# Edits to a minibinder against a Roseobacteraceae Hint domain

A loop tryptophan, accompanied by a phenylalanine from a helix, marked the binding site on this target, a Hedgehog/Intein (Hint) domain-containing protein from Roseobacteraceae. All structures and binding effects were computed, and none was measured.

Target sequence: MLQTIDDDQLLENVMMKLDSSEVATKRPRPQRDALSWTLPGFVAGARVATSFGNLPIEALRLRDPVRTISGDYLPVKWIDKIQLDTKFLSLHPEANPIFIPQGSLAPMAPNSDILVSPVQNLKLPKHTSGTPAISAQSIVGRGNIARKSQQNLTYYLFHCGEDTSISIDGLWFEILHK

Starting minibinder, 77 residues: MEVEVRVKFDSDGNPQIQVIRPKNEYERTTLSGNGDVTAERVGNKIVIESPLSSEEVPDDDADEDGWYTVELEVPDD

Folding the sequences together gives this model.
């Protein structure tokens, strides 16, 4: 209750200071409230840890038992293929995937190059259990991690009927049930 | 086929369109992009069209995140 009031006041103070700060070179607000890409997912070739071994995500099927961070296996209950064509990507380059090279976050993590949606959340390997997941786009600039333009693109996404984290190429990724 | 189409407009009035093609209850393909579907504001309505059909929704029918949703007939595949 009191925390909410302090947060609101802090935000208003920052906004007021920016408006009155005499920013002489650039006064106007951004001209557009551009839509950001909001759908998570993984590009083909990302390997999901399952009870059958590491399967390419494009080969994952309903009921496949996916290894979760709790140590349990949960069946795939839902699958989406999210397709972005060349024209869409030219208009919305922010939807392009983040390239996470082999070993870029820790030795053997990821254990192969992967491409993931910019809003796909993951847990960094150097953090202890309980550290919140962060988006892939927020780690651009670490090592050789970068957004990588595509001519066309498919993000594969699934859930297991509940929020969990799953292992892809040795990294833990957050999968939300909606 | 009949699909679900979701449309959201940015502050410049440009649409983002998602065409959701179900394979079954648990699997789908979502096309984000130009596809065969267009959307525009016309007066107090959103007009959403494919080569096969056209739907109109009131401009106050957006959900709390700003998305308009219709069912629309589109070419198969």

In the starting model, binder residues 26 to 32, mostly in the third strand, ran alongside a target strand and made backbone hydrogen bonds to its I79, K81 and Q83. One end of this stretch lay by target L62, and the other by the two aromatic residues, W37 and F88. All edits were made in the binder.

Design 1. G33R replaced a loop glycine that grazed target D85 and F88. With this edit in place, predicted binding was far weaker than for the starting design, and no reliable pose emerged. The turn out of the third strand may have needed glycine's flexibility or small size.

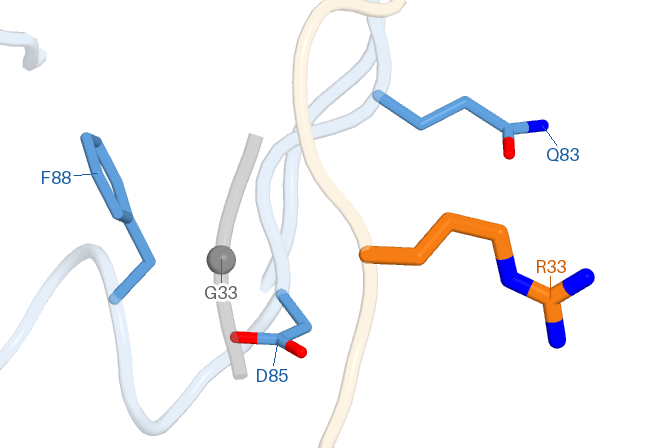
G33R laid onto the earlier pose near target Q83, D85 and F88, with the old side chain gray, the new one orange and target residues blue. Each close-up shows one of several predicted models, with close polar atoms joined by dashes; a bond that most other predictions lack is treated as absent in the text.

Design 2. P15K replaced a proline in the second strand that had no consistent contact with the target. This binder was predicted to bind far more strongly than the starting design and became the best design so far. The lysine only brushed target L35 and H92, too little to explain the gain. Proline lacks a backbone NH and fits poorly in most strands, so removing it may have steadied the binder's sheet.

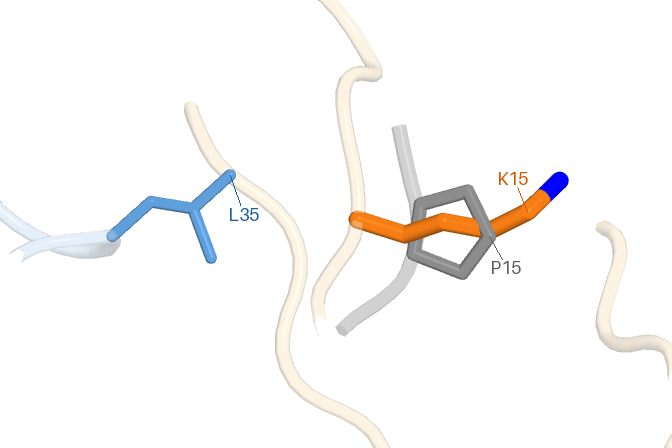
P15K shown with target L35.

Design 3. Q18W changed a second-strand glutamine that lightly touched target L39. The mutant was expected to bind far less avidly than the best design so far, the P15K binder. Its placement on the target was uncertain. A large, rigid indole may not have fitted where the flexible glutamine had.

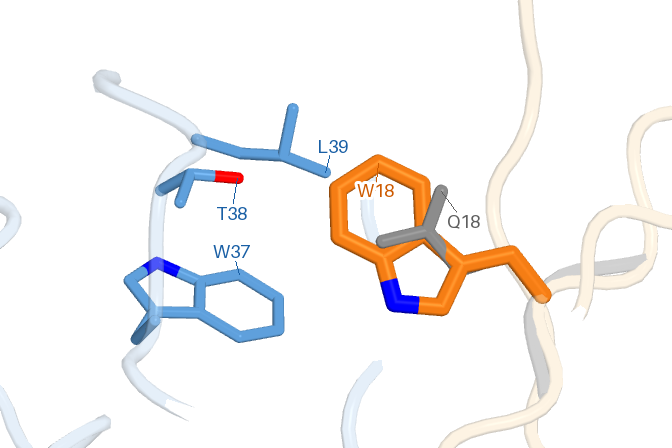
Q18W laid onto the earlier pose beside target W37, T38 and L39.

Design 4. Q16F replaced a second-strand glutamine that rested against target F88. With this edit, the modelled target was engaged far worse than by the best design so far. No dependable complex was obtained. Although two aromatic rings can pack well together, the site may have suited glutamine's slimmer, polar side chain better.

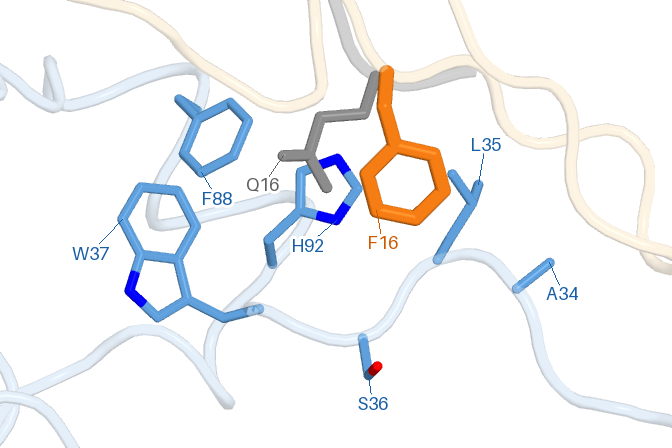
Q16F laid onto the earlier pose among target A34, L35, S36, W37, F88 and H92.

Design 5. R28W changed a third-strand arginine that lay against target W78 and D80, formed a salt bridge with D80, and made backbone hydrogen bonds to I79 and K81. Predicted binding was far weaker than for the best design so far, with no trustworthy pose. Tryptophan could not supply the charge pairing, which probably helped hold the two strands in register.

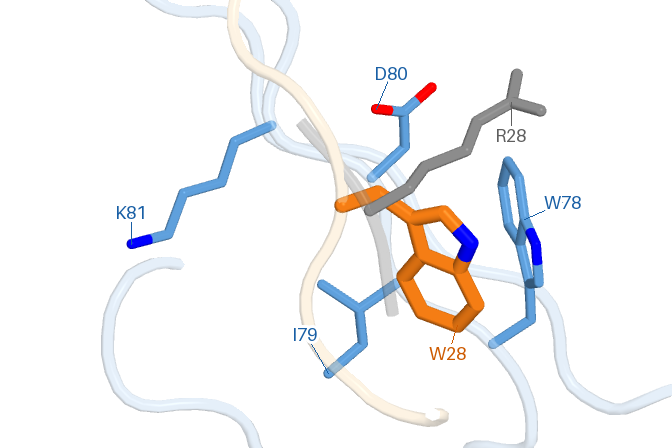
R28W laid onto the earlier pose along target W78, I79, D80 and K81.

Design 6. Y26W enlarged the loop tyrosine just before the third strand, which leaned on target L62 and shared a backbone hydrogen bond with I79. This binder was computed to bind far more weakly than the best design so far and could not be placed with confidence. Aromatic character alone was apparently insufficient, and tyrosine's shape or hydroxyl may have mattered.

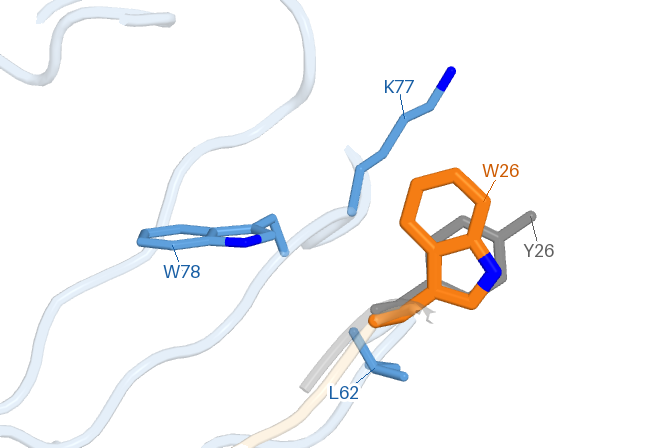
Y26W shown with target L62, K77 and W78.

Design 7. R28E reversed the charge of the arginine that contacted target W78 and paired with D80. The mutant was expected to bind far less avidly than the best design so far. Its pose was unresolved. Glutamate would probably repel D80, but neutral tryptophan had also fared badly, so losing the arginine was the likelier common cause.

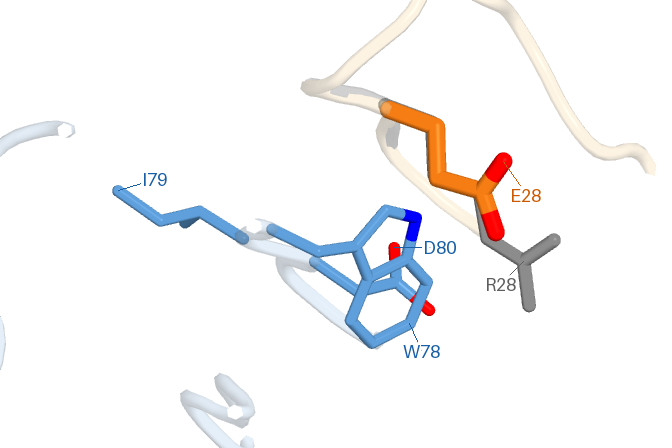
R28E shown with target W78, I79 and D80.

Design 8. L31R replaced a third-strand leucine that sat against target Q83. With this edit in place, the model engaged the target far worse than the best design so far did, and gave no credible arrangement of the chains. A long, charged side chain may have disturbed the nonpolar packing along the paired strands.

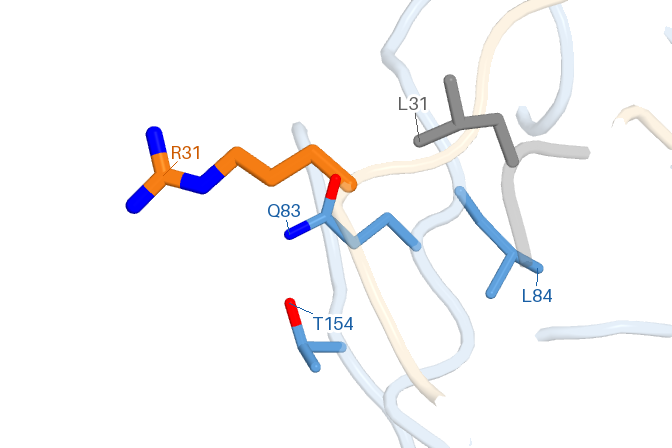
L31R laid onto the earlier pose near target Q83, L84 and T154.

Design 9. Y26P put proline in place of the tyrosine that covered target L62 and bonded through its backbone to I79. Predicted binding was far weaker than for the best design so far, and the binder had no well-defined position. Proline restricts the backbone, but the similar result with tryptophan suggested that the tyrosine itself was being missed.

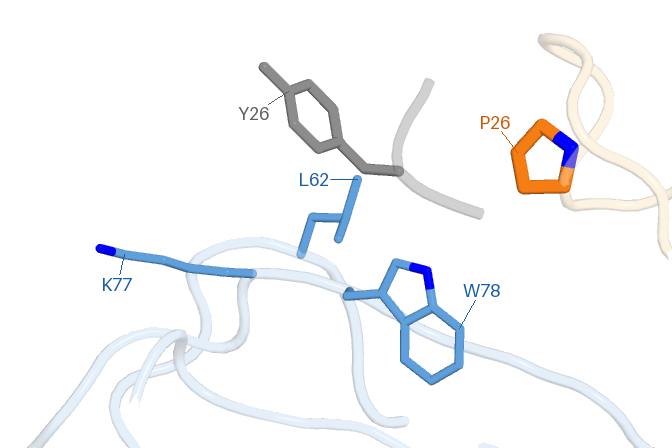
Y26P laid onto the earlier pose beside target L62, K77 and W78.

Design 10. N14V changed a second-strand asparagine that just reached target L35. This binder was predicted to bind more weakly than the best design so far. Valine made no consistent target contact, and binder K8 lost both its hydrogen bond to the backbone of target A34 and its packing against A34 and L35. The asparagine may have helped position this part of the binder against the target.

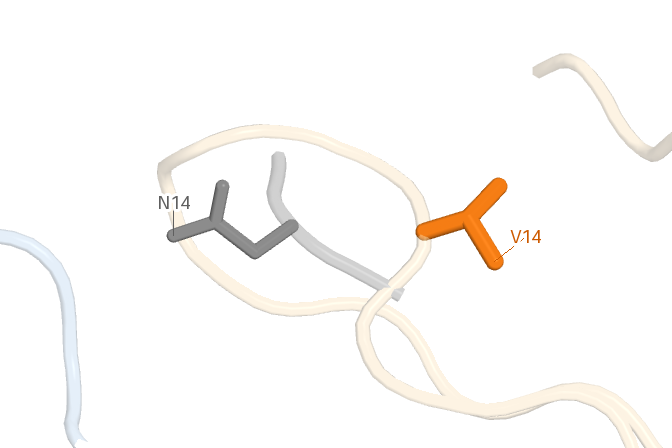
N14V, with the old binder laid onto the new pose and no target residue close enough to be drawn.

Design 11. Y26A removed the ring that lay on target L62, next to the backbone bond with I79. The mutant was expected to bind far less avidly than the best design so far. Again, no reliable pose was found. With larger, smaller and more constrained replacements all disfavored, a specific fit of tyrosine at this end of the strand seemed likely.

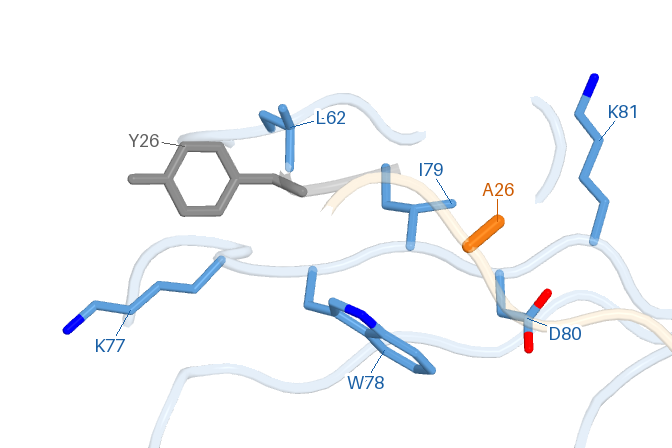
Y26A laid onto the earlier pose near target L62, K77, W78, I79, D80 and K81.

Design 12. N34E changed a binder loop asparagine that made glancing contact with target K87. With this edit, the target was predicted to be engaged worse than by the best design so far. The glutamate packed against K87 and formed a salt bridge with it, so the contacts did not explain the decline. Exposed salt bridges often contribute little, and asparagine may have suited the loop's shape better.

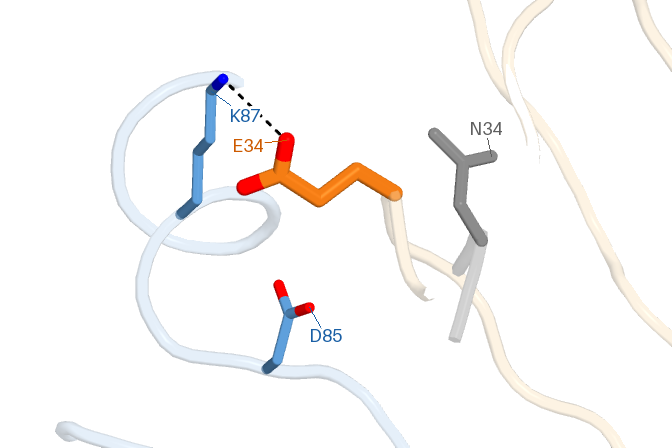
N34E shown with target D85 and K87.

Design 13. G33Q added a neutral, polar side chain to the loop glycine that skimmed target F88. Computed binding was far weaker than for the best design so far, and the pose was uncertain. Because arginine had done likewise, the cause was probably crowding or lost backbone freedom rather than charge.

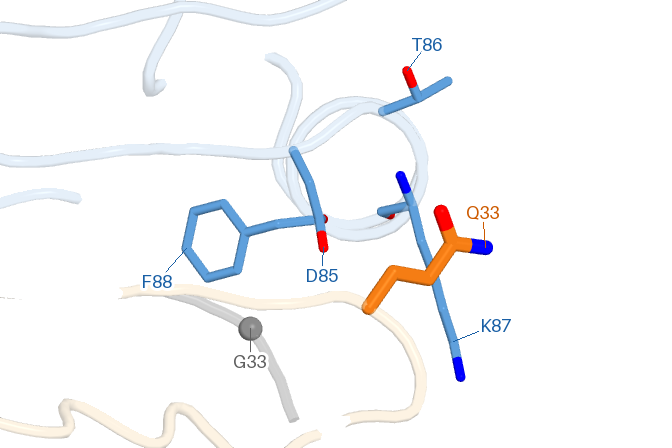
G33Q laid onto the earlier pose by target D85, T86, K87 and F88.

Design 14. S32E replaced the serine at the end of the third strand, which touched target W37 and F88 and made a backbone hydrogen bond to Q83. This binder was predicted to bind more weakly than the best design so far. Glutamate kept those contacts, reached target L84 and added a backbone bond to D85, while binder K8 stopped packing on target A34. The cost of placing a carboxylate among nonpolar side chains probably outweighed the added contacts.

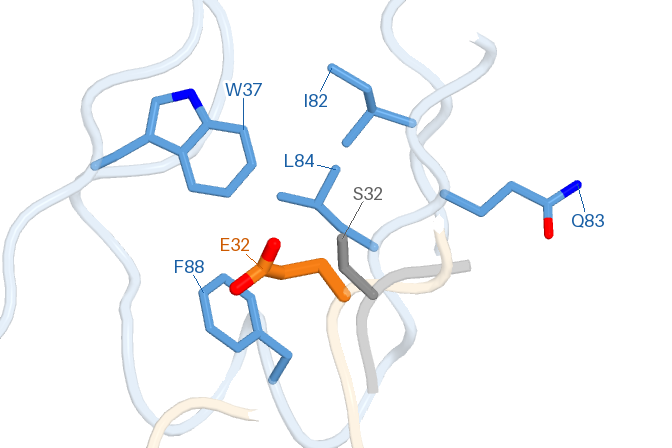
S32E among target W37, I82, Q83, L84 and F88.

Design 15. S32I put a branched, nonpolar residue in place of the same serine, beside target W37 and F88 and backbone-bonded to Q83. The mutant was expected to bind more avidly than the best design so far and took its place, carrying P15K forward. Isoleucine packed against target W37, I82, Q83, L84 and F88, with backbone bonds to Q83 and D85. Glutamate had also made the D85 bond, so the gain more likely came from filling a hydrophobic patch with a side chain well suited to strands.

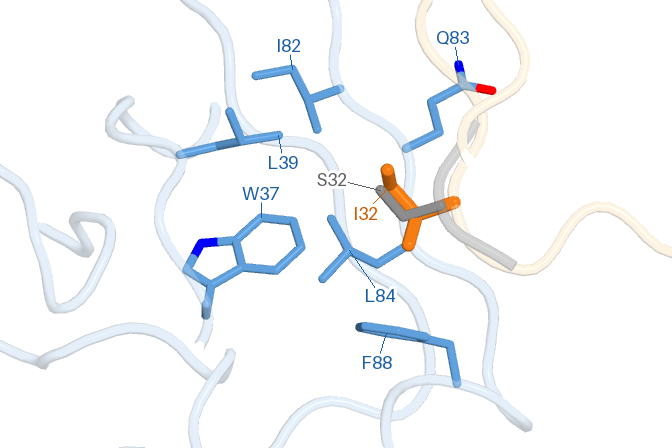
S32I among target W37, L39, I82, Q83, L84 and F88.

Design 16. Q16F, now in the P15K+S32I binder, replaced the glutamine resting on target F88. With this edit in place, the modelled target was engaged worse than by the best design so far. This time a pose was obtained, with phenylalanine against target L35, F88 and H92, but binder K8 lost its hydrogen bond to the backbone of target A34. As in design 4, the ring may have been too bulky for the site, here shifting nearby contacts.

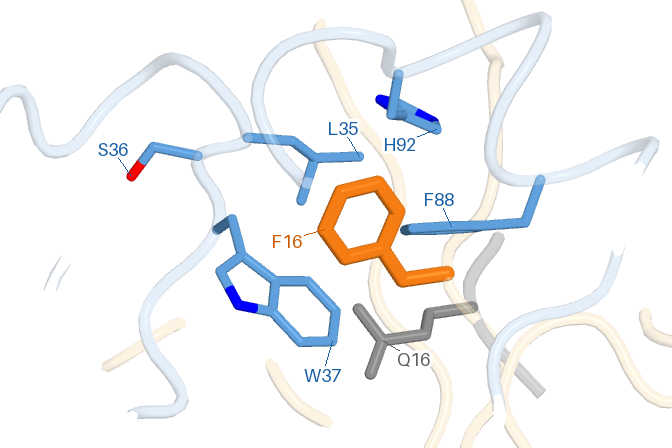
Q16F among target L35, S36, W37, F88 and H92.

The best design overall was P15K+S32I, which had a confidently modelled interface and was predicted to bind far more strongly than the starting design.

Final sequence: MEVEVRVKFDSDGNKQIQVIRPKNEYERTTLIGNGDVTAERVGNKIVIESPLSSEEVPDDDADEDGWYTVELEVPDD

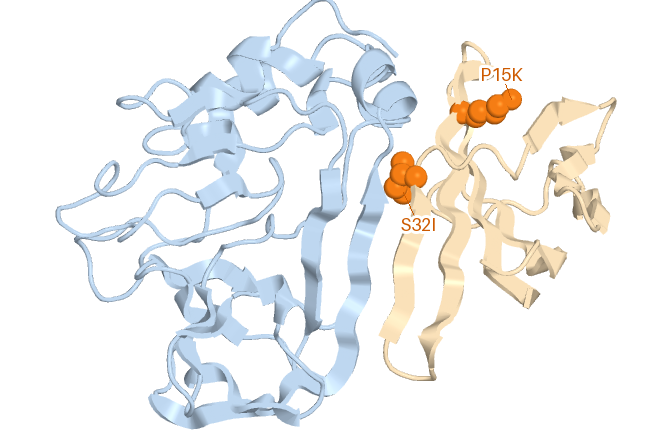
The whole final complex, with the target pale blue, the binder pale orange and the side chains that differ from the start as orange spheres.

The predictions favored a binder that paired its backbone with the target from I79 to D85 and presented a few well-matched side chains. These were tyrosine at binder position 26 against target L62, arginine at 28 by W78 and D80, leucine at 31 against Q83, and isoleucine at 32 in the hydrophobic patch of W37, I82, L84 and F88. Binder T30 also hydrogen-bonded to target D80, and binder K8 held target A34 and L35, though neither was edited.

Around this core, the predictions favored lysine over proline at binder position 15, glycine at 33, and the original amide side chains at 14, 16, 18 and 34. They disfavored large aromatics at 16, 18 and 28, every tested replacement for Y26, and a charge at 31 or 32. Extra contacts alone were a poor guide, since the glutamates at 32 and 34 and the phenylalanine at 16 all added some while lowering predicted binding.